# Editing a minibinder against a DUF1273 family protein

The target is a DUF1273 family protein from Streptomycetaceae.

Target sequence: MTTLAVTGHMDLTDESVPLVREALRSLLAGYSEDLIGVSCIAAGSDSIFAEEVTAAGGRLVVVVPSQDYRARKVKPEHAAVFDHLVETAVEVFTLPHETAGRSAYEAANAELLQRADRLVAVWDGLPPSGKGGGTADTVQDARAAGVPVDVVWPDGAARRG

Starting binder sequence: LELKGEKRVTYTDPRGQRYKMSLKQISPGRYKLKIFDIERKIQRILKLDEKEAEEAYEKFFRR

The two are predicted to dock like this:
Amino acid sequence: MTTLAVTGHMDLTDESVPLVREALRSLLAGYSEDLIGVSCIAAGSDSIFAEEVTAAGGRLVVVVPSQDYRARKVKPEHAAVFDHLVETAVEVFTLPHETAGRSAYEAANAELLQRADRLVAVWDGLPPSGKGGGTADTVQDARAAGVPVDVVWPDGAARRG
Amino acid sequence: LELKGEKRVTYTDPRGQRYKMSLKQISPGRYKLKIFDIERKIQRILKLDEKEAEEAYEKFFRR
Repeated sequence: MTTLAVTGHMDLTDESVPLVREALRSLLAGYSEDLIGVSCIAAGSDSIFAEEVTAAGGRLVVVVPSQDYRARKVKPEHAAVFDHLVETAVEVFTLPHETAGRSAYEAANAELLQRADRLVAVWDGLPPSGKGGGTADTVQDARAAGVPVDVVWPDGAARRG
Repeated sequence: LELKGEKRVTYTDPRGQRYKMSLKQISPGRYKLKIFDIERKIQRILKLDEKEAEEAYEKFFRR
């Protein structure tokens, strides 16, 4: 039984999506039925990872950062994917924060890392933006906590910028 | 396992932590277990198959 958590960019270009999906599929191929994937299922990396975990026969755990997250942070274009993944998940873990904000995102990332044997980071390698709770911040926290990180950034991947 | 509607309990674990729990069948062989950790205010919702639901029932909902 291996637990993989994900962090990664939300703003992948359309061209990056299939590249990231293929890279994640290849990474996950070694884990089979013993795989647990933990994701906040944000648009982009988090959701691609969640989809590939279930496609590989793994179990999905969803971490929701705040009580209002679905209503306030899940945009209409992501809503169907979000709801489907919640329904697919074997566990949905909702943190006590009333609203989504920096502290809720940081607590969610801490929950991911507490559960994880490894972190999968869909990450362009650039340093933190200073906003907190982002991909680079989560990678930094994982490394400080001794959680191994697999960085996934296939050739041709880009952010919308 | 057969349930009449949603079954609810307050469970105190061996360390004294308290939980509000509910178990409900959502379709044949599929169950939903809600657990609210009263002290930490964390909610967990778990999807259980028949065997898992029977185990949860015996552990937490047995009188």

Every structure and outcome here is a computed prediction, and none has been measured in an experiment.

## Strand 4 and its neighbours

If we swap R40K, Q43E and L46Y into the starting binder, does it hold the target any differently? Yes, it is predicted to hold on better, and this mutant becomes the baseline, the design we edit and compare against. On binder strand 4, Glu43 keeps the backbone hydrogen bond that glutamine makes with target Thr94, and Tyr46 rests against target Glu91 as leucine does. In the preceding loop, Lys40, like arginine, only grazes target Pro96. Binder Arg44 even loses its salt bridge to target Glu91, so the contacts don't explain the gain, and no single edit can claim it.

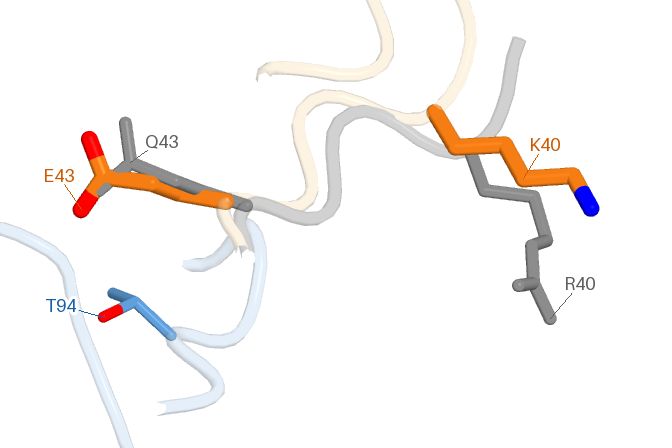
Binder edits Q43E and R40K with target Thr94, showing old side chains in gray, new ones in orange and target residues in blue. Here and below, any dashes link polar atoms that lie close in one sampled model; the discussion ignores those that don't recur across predictions.

How would you rate K41S, I45F and K47Y together: helpful, harmful or neutral? Very harmful, by the prediction. In the baseline, binder Lys41 lies against target Pro96, and Ile45 pairs its backbone with target Val92. Binder Lys47 pairs with target Val90 and also hydrogen bonds to the backbones of target Val86 and Glu87. The mutant cannot be placed reliably on the target. Lysine's charge suits the exposed carbonyls at the end of a helix, so losing it at 47 may matter, but any of these edits could be responsible.

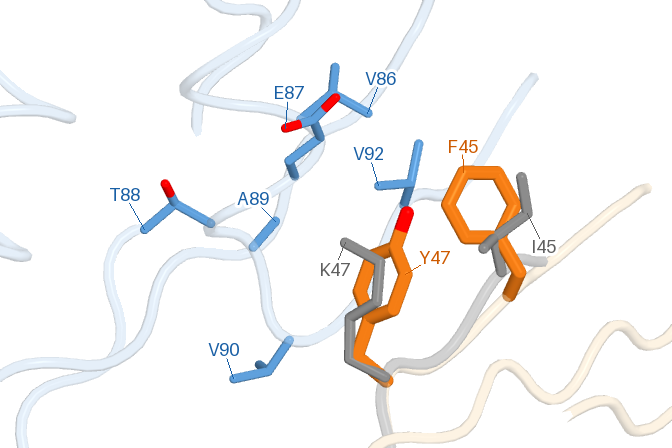
Binder edits K47Y and I45F, with target Val86 through Val90 and Val92.

Do R30E, I42L and I45F weaken or strengthen the grip? They weaken the predicted grip severely. Before the edits, Arg30 on binder strand 3 brushes target Glu87, Ile42 sits against target Phe93 and Pro96, and Ile45 pairs with target Val92. Afterwards no dependable bound arrangement emerges. Glutamate at 30 might repel target Glu87, and leucine branches differently from isoleucine. I45F is shared with the previous mutant, which makes it a suspect without isolating it.

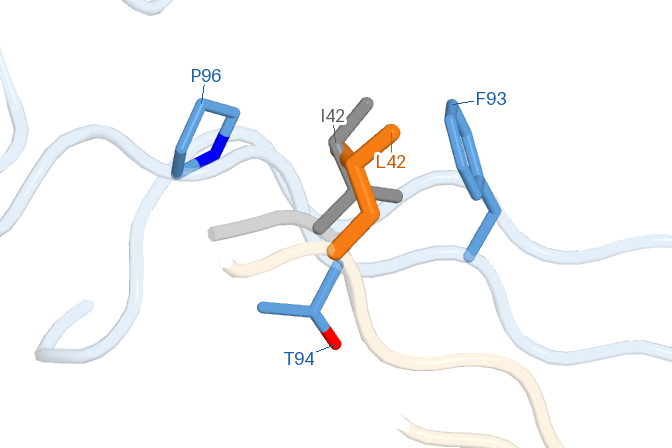
Binder edit I42L, with target Phe93, Thr94 and Pro96.

## Opposite target Val92, Phe93 and Pro96

Might I45V alone be expected to bind more poorly? No, binding should be similar, and the baseline keeps Ile45. Valine preserves the backbone hydrogen bond to target Val92, while binder Lys47 gains a salt bridge to target Glu87 with no evident benefit. Isoleucine and valine both branch at the beta carbon and favor strands, which may be what this position needs.

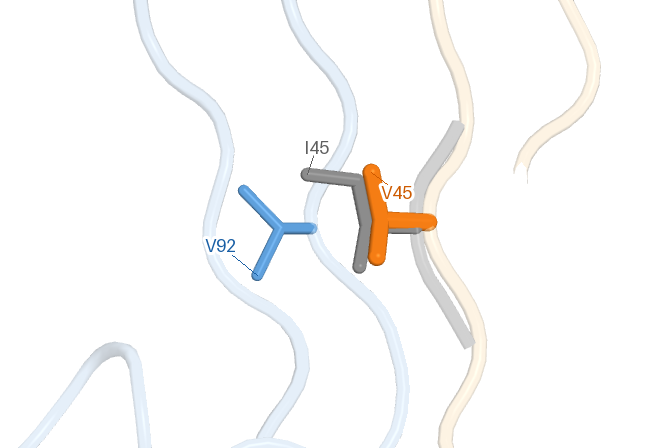
Binder edit I45V, with target Val92.

Does I42K change how the binder holds on? Yes, its predicted hold is far poorer. Binder Ile42 lies against target Phe93 and Pro96, whereas the lysine mutant has no trustworthy placement. With just one edit, we can assign the damage to position 42. A long, charged side chain is probably a poor match for those nonpolar rings.

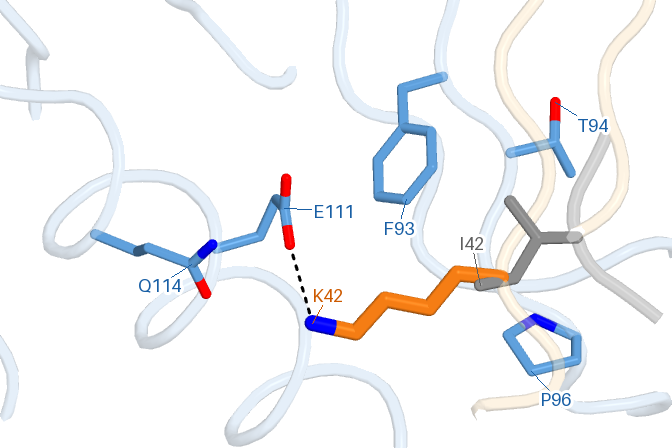
Binder edit I42K, with target Phe93, Thr94, Pro96, Glu111 and Gln114.

Does I45K help, hurt or do nothing? It is predicted to hurt a great deal. Yet the backbone bond to target Val92 survives, and binder Lys47 gains both packing and a salt bridge with target Glu87. The contacts don't account for the loss. Since valine is tolerated and lysine is not, we might infer that position 45 prefers a nonpolar, beta-branched residue that steadies the strand.

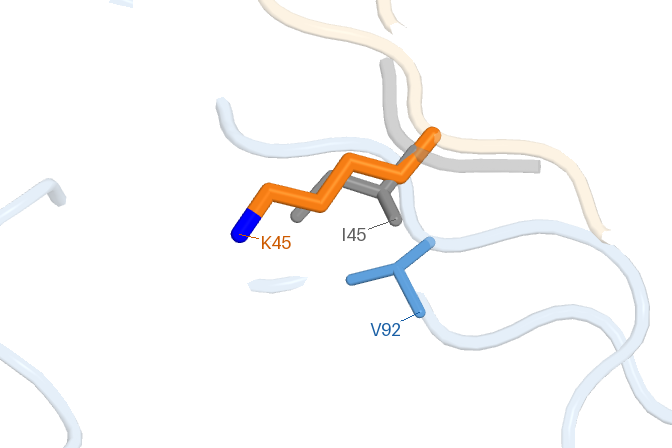
Binder edit I45K, with target Val92.

Can you tell whether R30L with K41I loosens or tightens the grip? The modelled grip is much looser. The baseline has binder Arg30 just reaching target Glu87 and Lys41 resting on target Pro96, but the mutant's position on the target is uncertain. Both edits trade a positive charge for a hydrophobic group, which could alter the binder's surface or its attraction to nearby target glutamates. We cannot separate their effects.

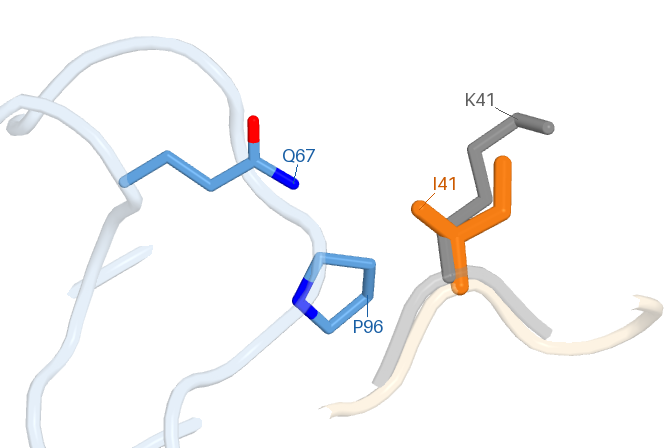
Binder edit K41I, with target Gln67 and Pro96.

Should we expect poorer binding from I42V, R44F and Y46M? Yes, far poorer binding is expected. Side chains alternate along a strand, so these share a face: in the baseline, Ile42 meets target Phe93 and Pro96, Arg44 meets target Phe93, and Tyr46 meets target Glu91. With that face rebuilt, no convincing complex appears. The new residues are all hydrophobic, so that property alone seems insufficient, though the culprit is unknown.

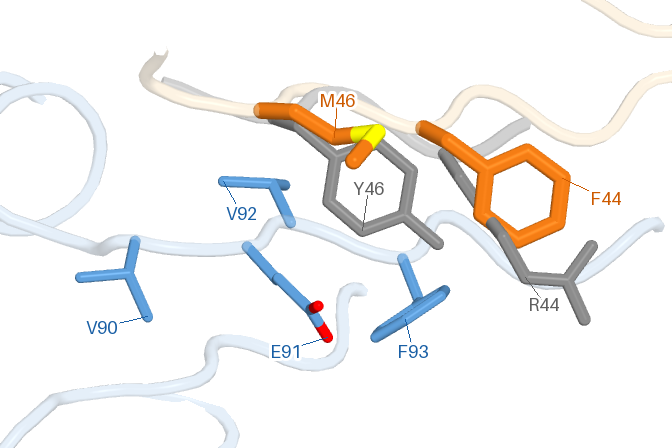
Binder edits R44F and Y46M, with target Val90, Glu91, Val92 and Phe93.

If we put in I42T, is the hold any different? Yes, it is predicted to be better, and Thr42 joins the baseline. Threonine touches target Phe93 and Pro96 just as isoleucine does, so the partners alone give no explanation. It keeps the beta branch while being smaller and carrying a hydroxyl. Perhaps that suits a partly exposed spot beside the rings.

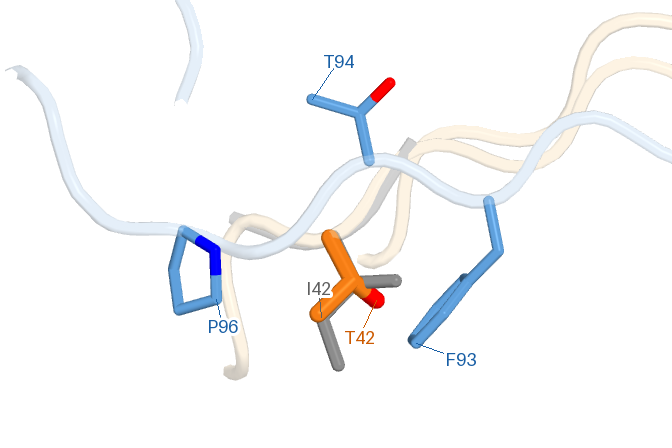
Binder edit I42T, with target Phe93, Thr94 and Pro96.

## Around target Glu91

What is your verdict on K34T with Y46L: help, harm or neither? The pair is predicted to help, and both edits enter the baseline. Position 34, on binder strand 3, has no lasting contact with the target as lysine or threonine. Position 46 returns to its original leucine and still leans on target Glu91. Threonine may steady the binder's sheet, or leucine may fit better, but the contacts don't decide between these ideas.

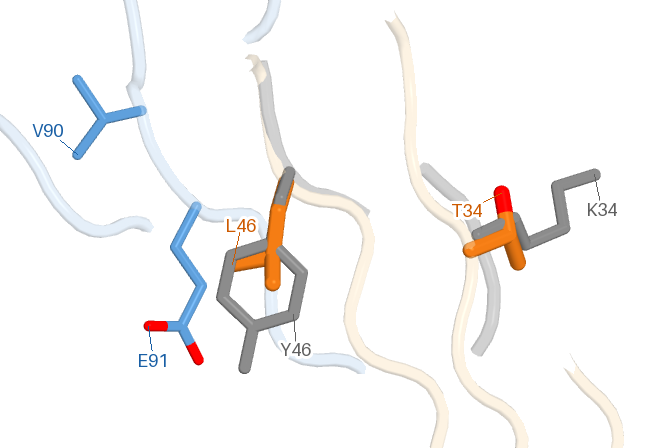
Binder edits Y46L and K34T, with target Val90 and Glu91.

On this baseline, does I45V strengthen or weaken the grip? Neither: the computed grip is essentially unchanged, and Ile45 stays. Either residue makes the backbone hydrogen bond to target Val92. The same answer in a second setting suggests that isoleucine's extra carbon contributes little.

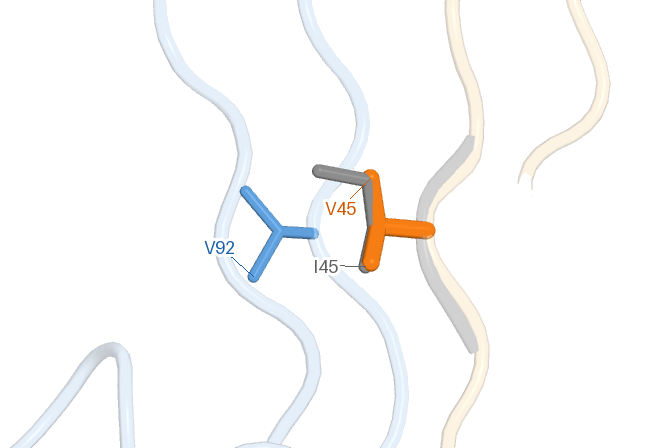
Binder edit I45V, with target Val92.

Might E43K with R44E bind more poorly? Yes, much poorer binding is predicted. In the baseline, binder Glu43 pairs with the backbone of target Thr94. Binder Arg44 lies on target Phe93 and again has its salt bridge to target Glu91, despite the nearby positive charge of target Arg115. Reversing both binder charges leaves no reliable docking. Glutamate at 44 could attract target Arg115, but repulsion from target Glu91 may count for more, and Lys43 may share the blame.

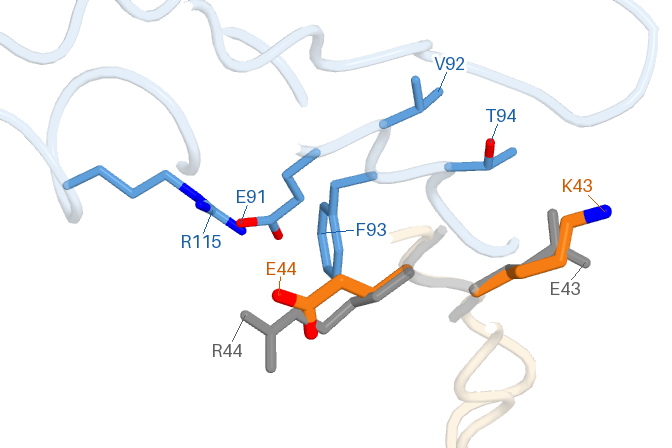
Binder edits R44E and E43K, laid onto the earlier design's pose, with target Glu91 through Thr94 and Arg115.

## Binder position 42 and strands 1 and 2

Suppose we introduce M21I, K40R and T42I: does the hold change? Yes, the predicted hold drops sharply. Position 21, on binder strand 2, has no consistent target contact before or after. Position 40 still skims target Pro96, and 42 still meets target Phe93 and Pro96. Giving up threonine probably costs something, given its benefit alone, but these unchanged partners don't explain so large a drop. An effect of M21I on the binder's own fold is possible.

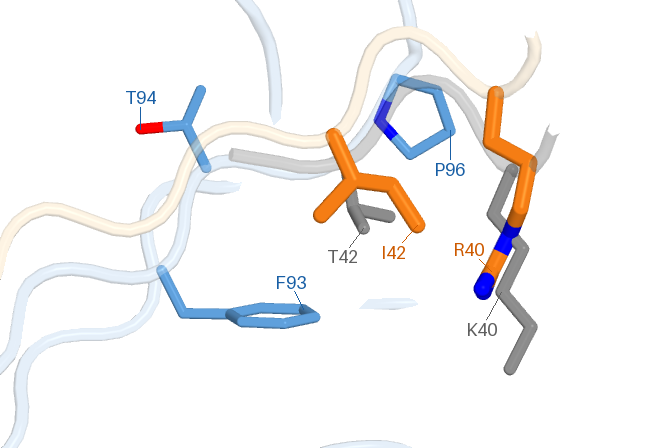
Binder edits T42I and K40R, with target Phe93, Thr94 and Pro96.

Would you call D13S with T42M helpful, harmful or neutral? Harmful, according to the prediction. Neither aspartate nor serine at 13, on binder strand 1, steadily engages the target. Met42 keeps threonine's contacts with target Phe93 and Pro96, and binder Lys47 adds a hydrogen bond to the backbone of target Ala89. The result fits a preference for a compact residue at 42, although D13S may contribute.

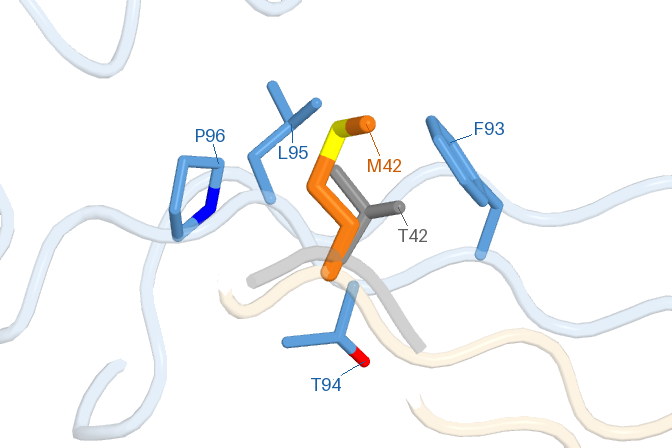
Binder edit T42M, with target Phe93, Thr94, Leu95 and Pro96.

## The paired strands and the sheet beyond

Which way do E43L, I45Y and K47I move the grip? They are predicted to weaken it greatly. The backbone bonds to target Thr94, Val92 and Val90 all persist, and binder Tyr45 adds packing against target Val92. However, Ile47 lacks lysine's salt bridge to target Glu87, its hydrogen bond to that residue's backbone, and its packing on target Val90. Those losses are a plausible cause, though the edits at 43 and 45 could also matter.

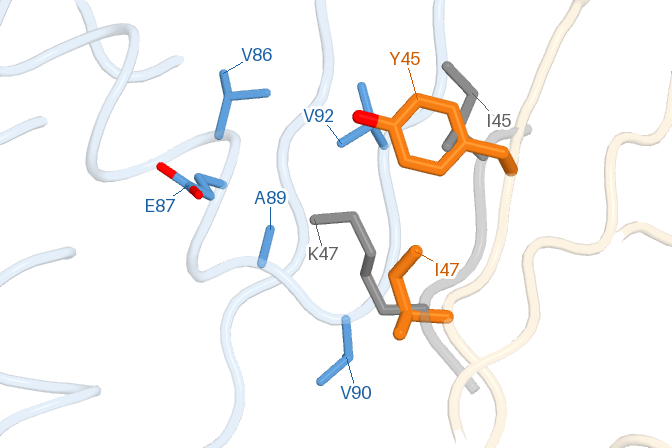
Binder edits K47I and I45Y, with target Val86, Glu87, Ala89, Val90 and Val92.

Would you expect E43Q with R44Y to bind less well? Yes, poorer binding is expected. Binder Gln43 retains the backbone bond to target Thr94, and Tyr44 stays against target Phe93. Tyrosine removes the like-charge encounter with target Arg115, but also the salt bridge to target Glu91. That may be an unfavorable trade, although the effect of E43Q is mixed in.

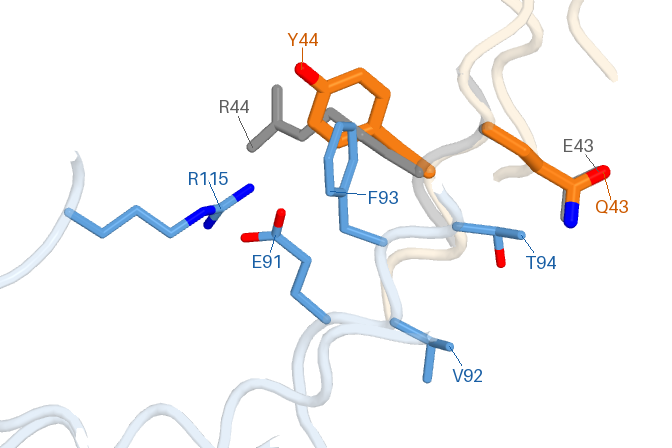
Binder edits R44Y and E43Q, with target Glu91 through Thr94 and Arg115.

With K40R, E43D and L46M swapped in, does the binder hold on differently? Yes, its modelled hold is weaker. The edited positions keep their respective contacts with target Pro96, Thr94 and Glu91, and binder Arg44 gains packing on target Glu91, so the contacts leave the loss unexplained. Aspartate favors strands less than glutamate does, which is one possible reason.

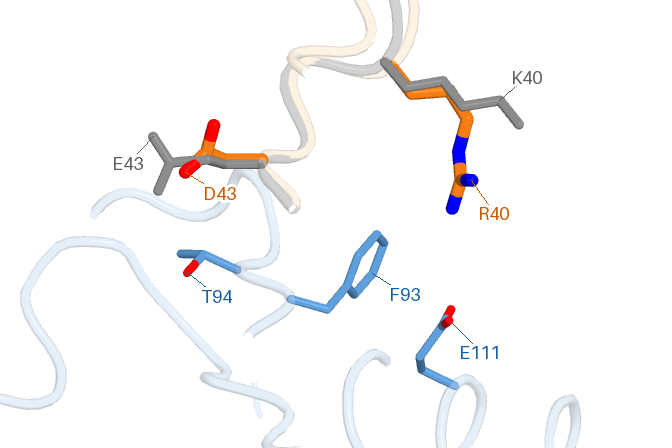
Binder edits E43D and K40R, with target Phe93, Thr94 and Glu111.

Is K20R a help, a hindrance or neutral? It is predicted to be about neutral, and the baseline keeps Lys20. This position on binder strand 2 makes no sustained target contact with either side chain, and the positive charge is conserved, which probably explains why little changes.

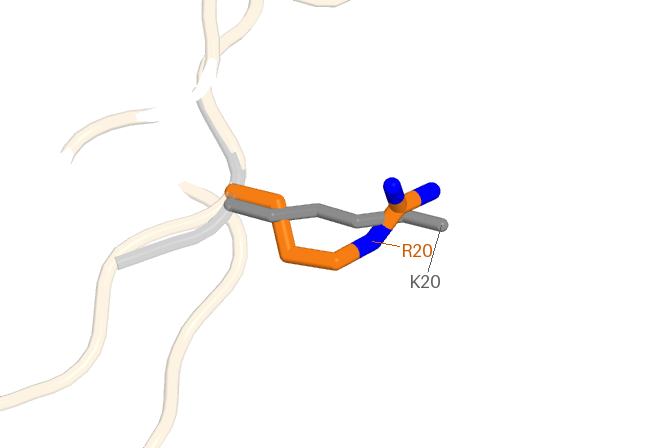
Binder edit K20R, with no target residue close enough to be drawn.

## The whole interface

The best design carries K34T, R40K, I42T and Q43E, with position 46 back at its starting leucine. It is predicted to bind far better than the starting design, and its interface is modelled with confidence.

Final binder sequence: LELKGEKRVTYTDPRGQRYKMSLKQISPGRYKLTIFDIEKKTERILKLDEKEAEEAYEKFFRR

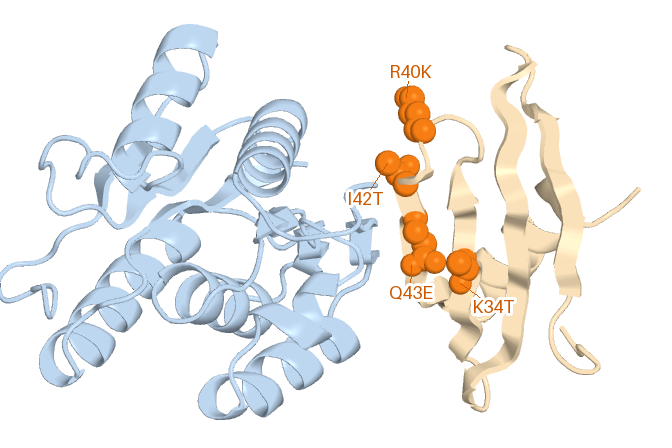
The whole final complex, with the target in pale blue, the binder in pale orange and side chains that differ from the start as orange spheres.

So what does this target want? The predictions favor a binder strand paired along the target's own, with binder positions 43, 45 and 47 bonding to the backbones of target Thr94, Val92 and Val90. The clearest side-chain preferences come from single edits: compact threonine at 42, against target Phe93 and Pro96, and isoleucine or valine at 45.

Less directly, they favor keeping binder Arg44, which reaches target Phe93 and Glu91, and Lys47, which engages target Glu87 at the helix end. Binder Lys41 against target Pro96, Glu43 opposite target Thr94 and Leu46 against target Glu91 complete the preferred strand, though none is tested alone.

The predictions argue against lysine at 42 or 45. More tentatively, they disfavor aromatic residues at 45, longer side chains at 42, and removing the positive charge at 41, 44 or 47. Intact backbone pairing appears insufficient without suitable side chains along it.